The starting design is a 93-residue helical minibinder, and its target is a glutathione-specific gamma-glutamylcyclotransferase from Burkholderiales.

Target sequence: MLERTRREWGGHEDLWVFGYGSLIWRPEFDHIEHRAARVHGWHRALKMWSRINRGTPECPGLVFALLSGGSCQGVVFRVPRADGHAVLERLWAREMMSGVYDPRWLRCDTPLGPVSALAFTLSRSSPNFTRALSDEEYRRVFAQSCGRFGTTLDYAQQTFDGLKRHQIHDKALARLLKLAG

Starting design: SEEEKIQKVLLKAQMFLAKNFDKIKKEFKEIVKKYGLIDNQKKFSEVQDFLMDQVIDEFMKQVGKEERKIVKKNRKRFKKELKAVFAAELNQF

Modelled complex:
Amino acid sequence: MLERTRREWGGHEDLWVFGYGSLIWRPEFDHIEHRAARVHGWHRALKMWSRINRGTPECPGLVFALLSGGSCQGVVFRVPRADGHAVLERLWAREMMSGVYDPRWLRCDTPLGPVSALAFTLSRSSPNFTRALSDEEYRRVFAQSCGRFGTTLDYAQQTFDGLKRHQIHDKALARLLKLAG
Amino acid sequence: SEEEKIQKVLLKAQMFLAKNFDKIKKEFKEIVKKYGLIDNQKKFSEVQDFLMDQVIDEFMKQVGKEERKIVKKNRKRFKKELKAVFAAELNQF
Repeated sequence: MLERTRREWGGHEDLWVFGYGSLIWRPEFDHIEHRAARVHGWHRALKMWSRINRGTPECPGLVFALLSGGSCQGVVFRVPRADGHAVLERLWAREMMSGVYDPRWLRCDTPLGPVSALAFTLSRSSPNFTRALSDEEYRRVFAQSCGRFGTTLDYAQQTFDGLKRHQIHDKALARLLKLAG
Repeated sequence: SEEEKIQKVLLKAQMFLAKNFDKIKKEFKEIVKKYGLIDNQKKFSEVQDFLMDQVIDEFMKQVGKEERKIVKKNRKRFKKELKAVFAAELNQF
């Protein structure tokens, strides 16, 4: 997949990366531009169990996934083409060593026109994907779930705050965060 | 019940994996780099199977006779569950 992604990108233009979760507030790569963006056909969901990073086995937390259906407002990051191969290797080391994500080139609508950006999607067949959770389950997660990188609540709140810094109000995430009190 | 006993021991195995996660993640990354596997999803699964078998063996050394019996009887389930946890936590997303 990395070699295929390198060929599809081509190396002749800047690399765009789409962030829907922690990349929005912690991209961990240099970039020269960022824009608010909308993707159709995929949506952000807090439905992937985390038992180490954002929770424990006894009190599991949740992280975001990009799932098929609907639409998603997020952030696209522009990487200079000179850095593109190194950033792709870093993203693969960060996102793809698990083998649970599918890399995709998604059309992202921005105020300055559409861009084709690399995104990492989750299959609904993943064993870590969870079906619908009750409001009580989300309340428990936000009240209690803490892993080695901190709480699920902090992770979700930082994502929401990052979106707001890009003038994006995620109504679904706002509703979930109100369950935290 | 028997299912409640299995779930209790499975939880302990998951906690053992979590306690040792950084070491096992480092081993996984070293194998992937050594054999040039970064672009081979099938091989990721095989390396994860190998590592989870080792985790189960080490976990069994630290639990009592009844718990080892439960793990041995349900080894495929334990490996599947531990592998799912490990794979999900490898990303820094």

Every structure and binding effect here comes from a computer model, with nothing measured. The binder's first helix runs past target residues P57, E58, I52, R148 and M97, and the following loop meets the target's N-terminus. The second helix touches target M1 and M97. The third sets its E89 against the target's S50 to N53 segment, and the binder's tail ends near target E95 and Y101. Each step edits the best design so far, called the parent.

Does predicted binding survive E to D at position 89? Yes, intact, and the parent stays. Aspartate is one carbon shorter, yet it still hydrogen bonds to target S50 and the backbone from R51 to N53. Some contacts go, including the bond between this side chain and that of target N53, but keeping the carboxylate appears to be enough.

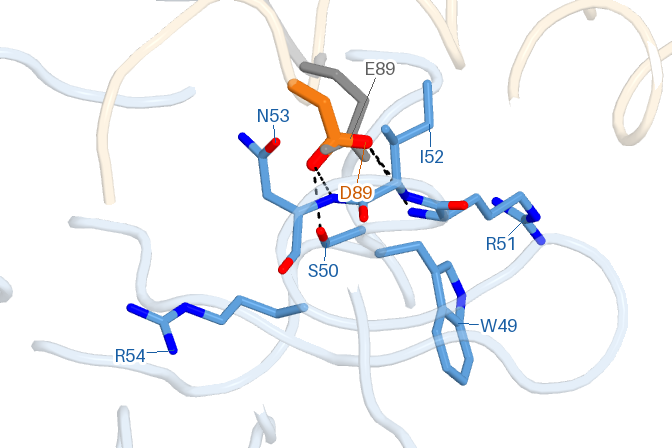
E to D at position 89 beside target W49 to R54, with the old side chain gray, the new one orange and target residues blue. Here and below, any dashes link polar atoms that lie close in one sampled model; a bond that most other predictions lack is treated as absent in the text.

Is the variant with M to K at position 15 predicted to bind worse than the parent? No, they're comparable, and the edit is left behind. Lysine lies against target P57 and E58, as this first-helix methionine does, and adds a salt bridge to E58. Competition from water may explain why the charge pair brings no clear gain.

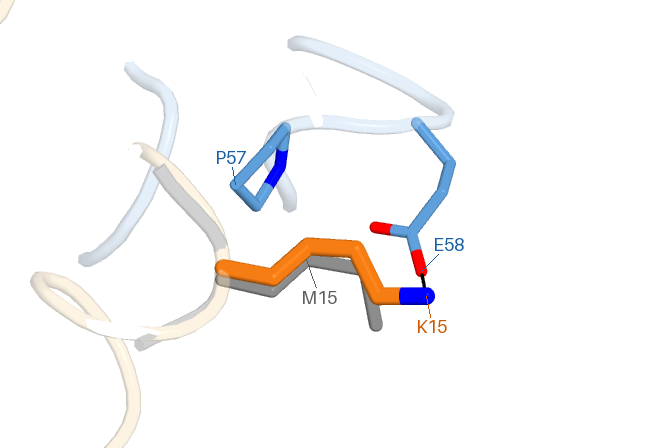
M to K at position 15, with target P57 and E58.

What happens to predicted affinity when F to Y at position 28 is introduced? It rises, and this variant becomes the parent. Both rings rest on target M97 from the first helix, but tyrosine's hydroxyl also hydrogen bonds to that residue's backbone. The likely benefit is a polar bond added with no loss of packing.

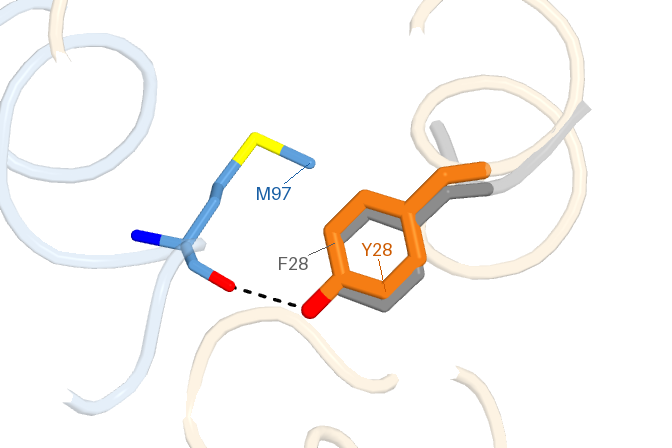
F to Y at position 28, with target M97.

With D to H at position 39 and E to V at position 89, does the design retain, exceed or fall short of the parent's predicted binding? It falls far short, and both edits are dropped. In the binder's loop, histidine bonds to target E3 but gives up aspartate's bonds to the backbone of target M1 to E3. Valine touches only target I52 and loses glutamate's whole hydrogen-bond network. Each edit removes a carboxylate that holds target backbone, so either could be costly.

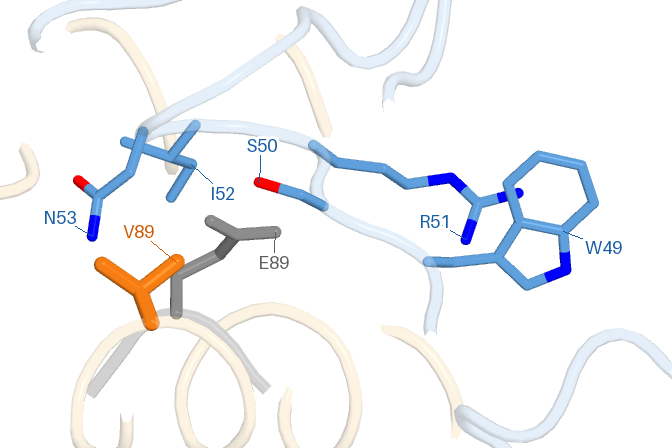
E to V at position 89, with target W49 to N53.

Does modelled binding come through A to N at position 84 intact? Yes, it is about the same, so the parent stands. This third-helix residue still touches target P127, while its backbone bond to target N128 disappears. The added amide finds no hydrogen-bond partner on the target.

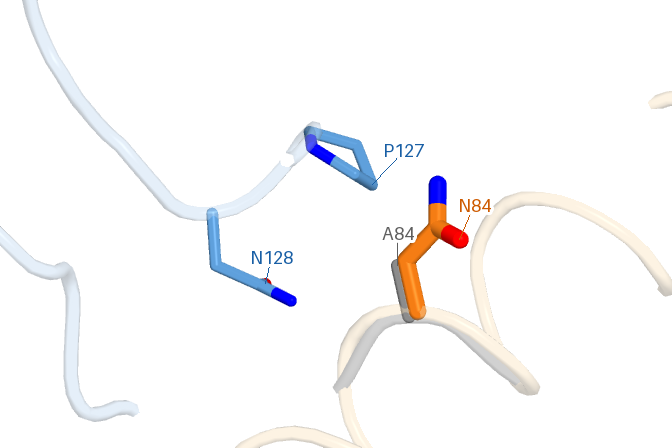
A to N at position 84, with target P127 and N128.

Does F to E at position 21 make a worse predicted binder than the parent? Yes, far worse, and phenylalanine stays. Its ring lies against target I52 and R148 from the first helix. Glutamate still touches I52 and forms a salt bridge with R148, but that probably cannot repay the loss of a broad nonpolar face and the cost of placing a charge beside isoleucine.

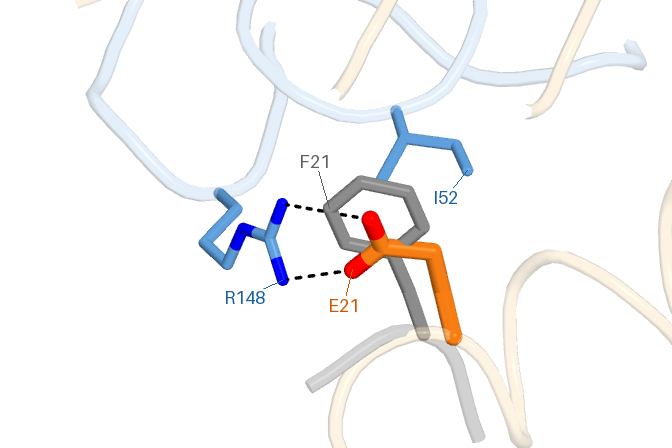
F to E at position 21, with target I52 and R148.

How does computed affinity respond to F to L at position 44 together with N to S at position 91? It rises, and both edits pass into the parent. In the second helix, leucine only grazes target M96 and M97, whereas phenylalanine rests on M97; binder I38 now reaches that methionine. In the tail, serine keeps the contact with target Y101, hydrogen bonds to target E95 and bonds through its backbone to target N53. A better anchored tail is plausible, though this step cannot separate the edits.

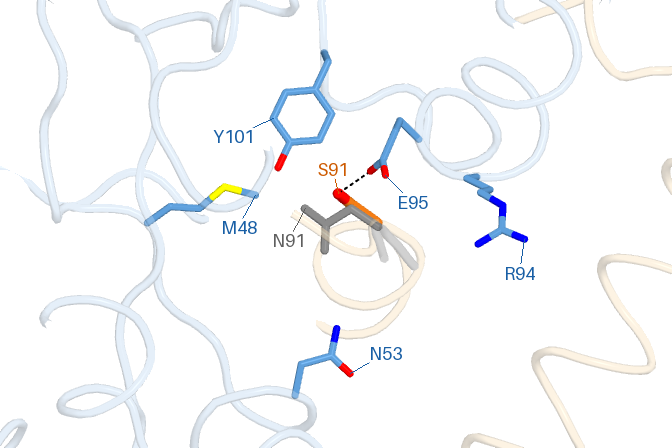
N to S at position 91, with target N53, E95 and Y101.

Does a variant with K to T at position 25 and A to S at position 88 match, beat or trail the parent's predicted binding? It matches it, and neither edit is kept. Threonine removes a positive charge near target R148 and makes no lasting contact of its own. Serine adds a hydrogen bond to target N128, which alanine only touches. Both look helpful, so the contacts leave the tie unexplained.

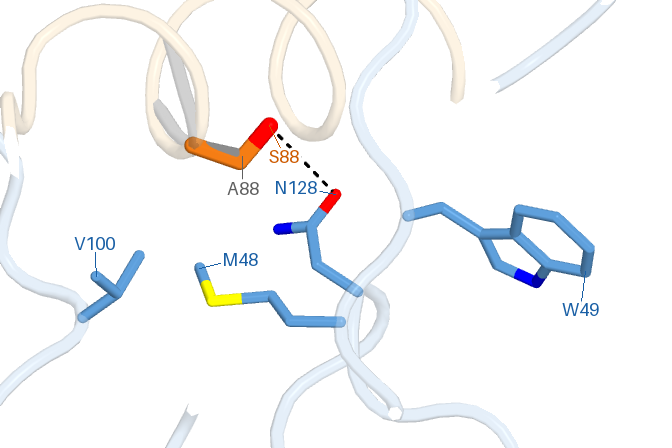
A to S at position 88, with target M48, W49, V100 and N128.

Does predicted binding survive M to W at position 15 plus L to K at position 90? No, it weakens, and the parent stays. Tryptophan extends methionine's contacts to target T56 and bonds to target E58, while lysine reaches target M97 as well as S98. However, binder A18 leaves target P57, and binder S91 loses target N53 and Y101. Either edit may be unsettling its neighbours.

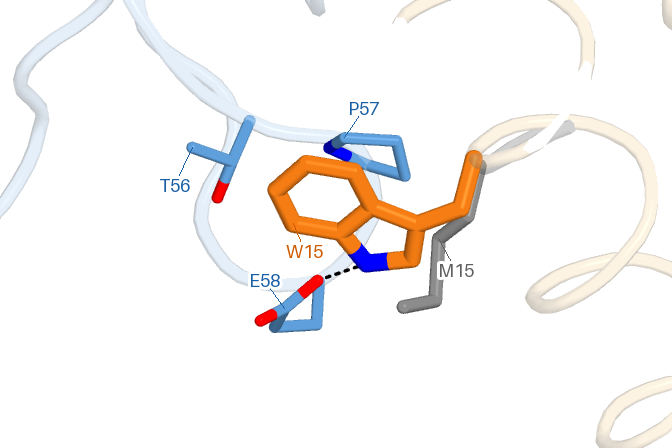
M to W at position 15, with target T56, P57 and E58.

Is binding expected to be worse with A to Q at position 84? No, it is comparable, and alanine remains. Like asparagine, glutamine keeps the contact with target P127 and loses the backbone bond to target N128. A longer polar side chain seems to offer little here.

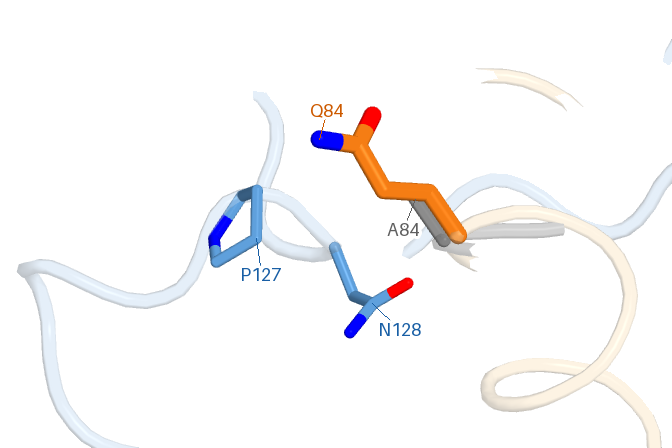
A to Q at position 84, with target P127 and N128.

What does F to W at position 93 do to predicted affinity? It holds steady, and the parent is unchanged. The binder's terminal phenylalanine sits among target L23, E95, Y101 and F120. Tryptophan adds target Y20 and a hydrogen bond to E95, while binder S91 switches from that glutamate's side chain to its backbone. The gains and the rearrangement may cancel.

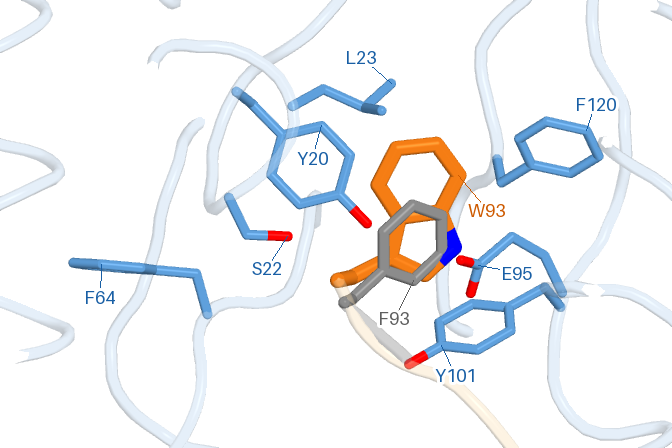
F to W at position 93, with target Y20, L23, E95, Y101 and F120.

Given A to M at position 88 and Q to R at position 92, does the design retain, exceed or fall short of the parent's modelled binding? It retains it, and neither edit goes forward. Methionine reaches target M48 in addition to N128. In the tail, arginine trades a backbone bond to target E95 for contact with target R94 and a salt bridge to target E28. It also approaches the positive target R26, which may offset the attraction.

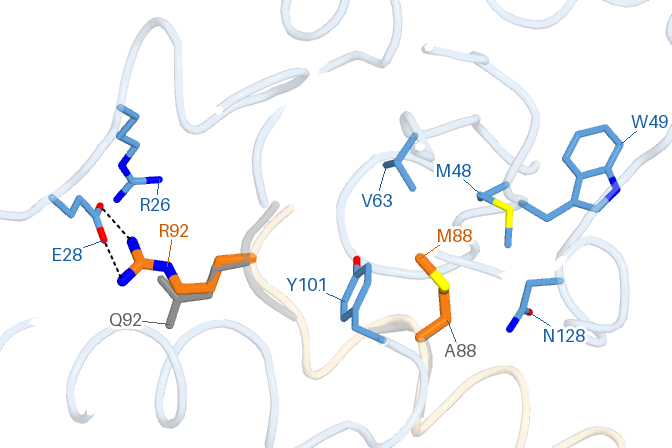
Q to R at position 92 and A to M at position 88, with target R26, E28, M48 and N128.

Does computed binding withstand Q to D at position 14? Yes, it stays level, and the parent keeps glutamine. Either residue leans on target P57 from the first helix, suggesting that this contact tolerates a shorter, charged side chain.

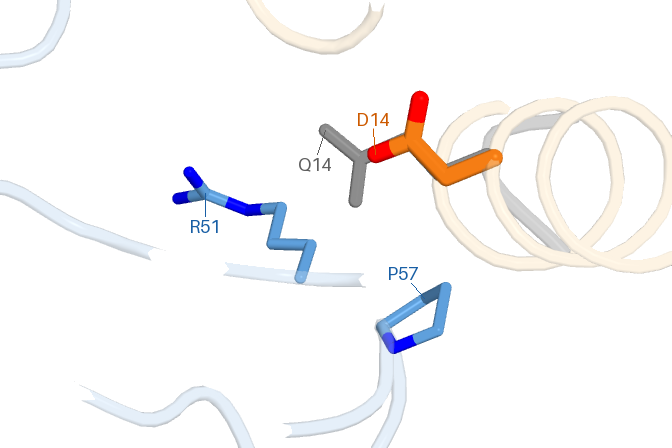
Q to D at position 14, with target R51 and P57.

Is the variant with E to K at position 89 and Q to V at position 92 predicted to bind worse than the parent? Yes, far worse, and it is set aside. The model cannot place this binder reliably, so there are no new contacts to read. In the parent, E89 bonds to target S50 to N53, and the backbone of Q92 bonds to target E95. Reversing the charge at 89 is the likelier cause, although valine may contribute.

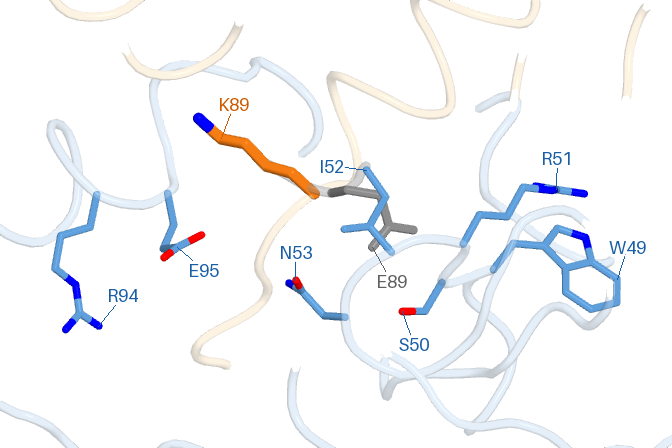
E to K at position 89, with target W49 to N53, R94 and E95.

What happens to expected affinity with F to N at position 93? It rises, and this variant becomes the parent. The ring's packing gives way to a hydrogen bond with target Y101 and contact with target V63, while the residue's backbone bonds to target S22, E95 and Y155. A smaller, polar side chain apparently lets the chain's end settle among polar partners.

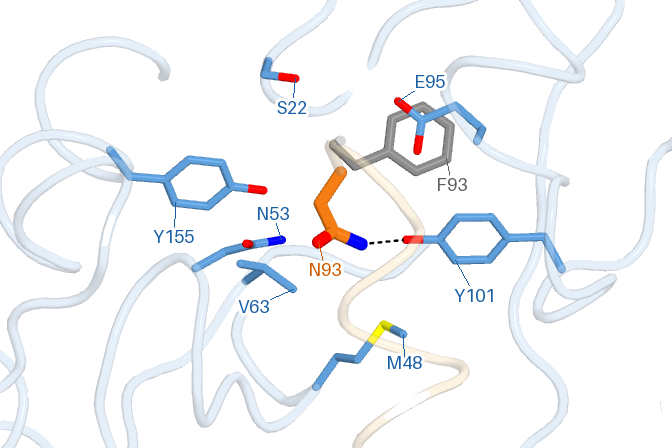
F to N at position 93, with target S22, V63, E95, Y101 and Y155.

With I to W at position 38 and L to F at position 90, does predicted binding equal, exceed or fall short of the parent's? It falls short, and both edits are dropped. In the binder's loop, tryptophan adds target L2 to isoleucine's contacts with target W92 and M97. Phenylalanine touches target M97 as well as S98. Meanwhile binder E89 no longer rests against target R51, and binder N93 loses a bond to target S22. Despite new bonds elsewhere in the tail, the added bulk may disturb the fit.

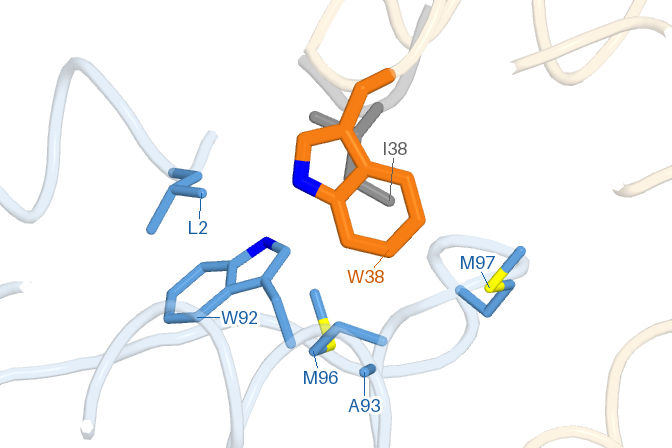
I to W at position 38, with target L2, W92 and M97.

The best design overall carries F to Y at position 28, F to L at position 44, N to S at position 91 and F to N at position 93. It is predicted to bind far better than the start, with a confidently modelled interface.

Final design: SEEEKIQKVLLKAQMFLAKNFDKIKKEYKEIVKKYGLIDNQKKLSEVQDFLMDQVIDEFMKQVGKEERKIVKKNRKRFKKELKAVFAAELSQN

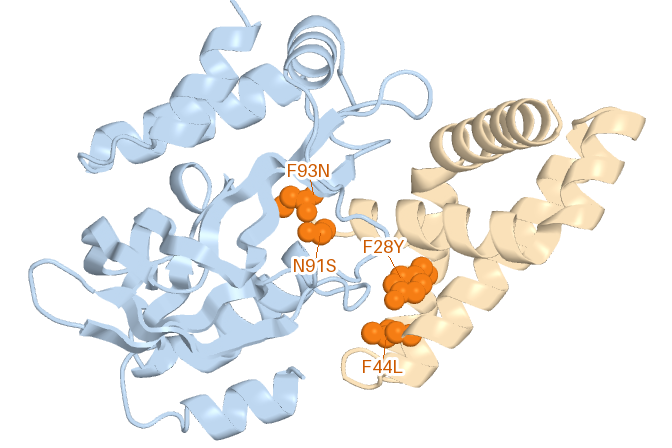
The final complex, with the target pale blue, the binder pale orange and side chains that differ from the start as orange spheres.

So what does this target want from a binder? The predictions favor a carboxylate at binder position 89, either E or D, facing target S50 to N53, and phenylalanine at 21 against target I52 and R148. They favor tyrosine at 28, which both covers target M97 and bonds to its backbone. In the tail they favor small polar residues near target E95 and Y101: asparagine at 93 and serine at 91, the latter tested only alongside leucine at 44.

Binder positions 14, 25, 84 and 88 accept the substitutions tried without clear gain, so an extra contact alone is a poor guide. The predictions argue against glutamate at 21 and, on the less certain evidence of paired edits, against losing the carboxylate at 89 or 39, placing tryptophan at 15 or 38, or replacing leucine at 90 with lysine or phenylalanine.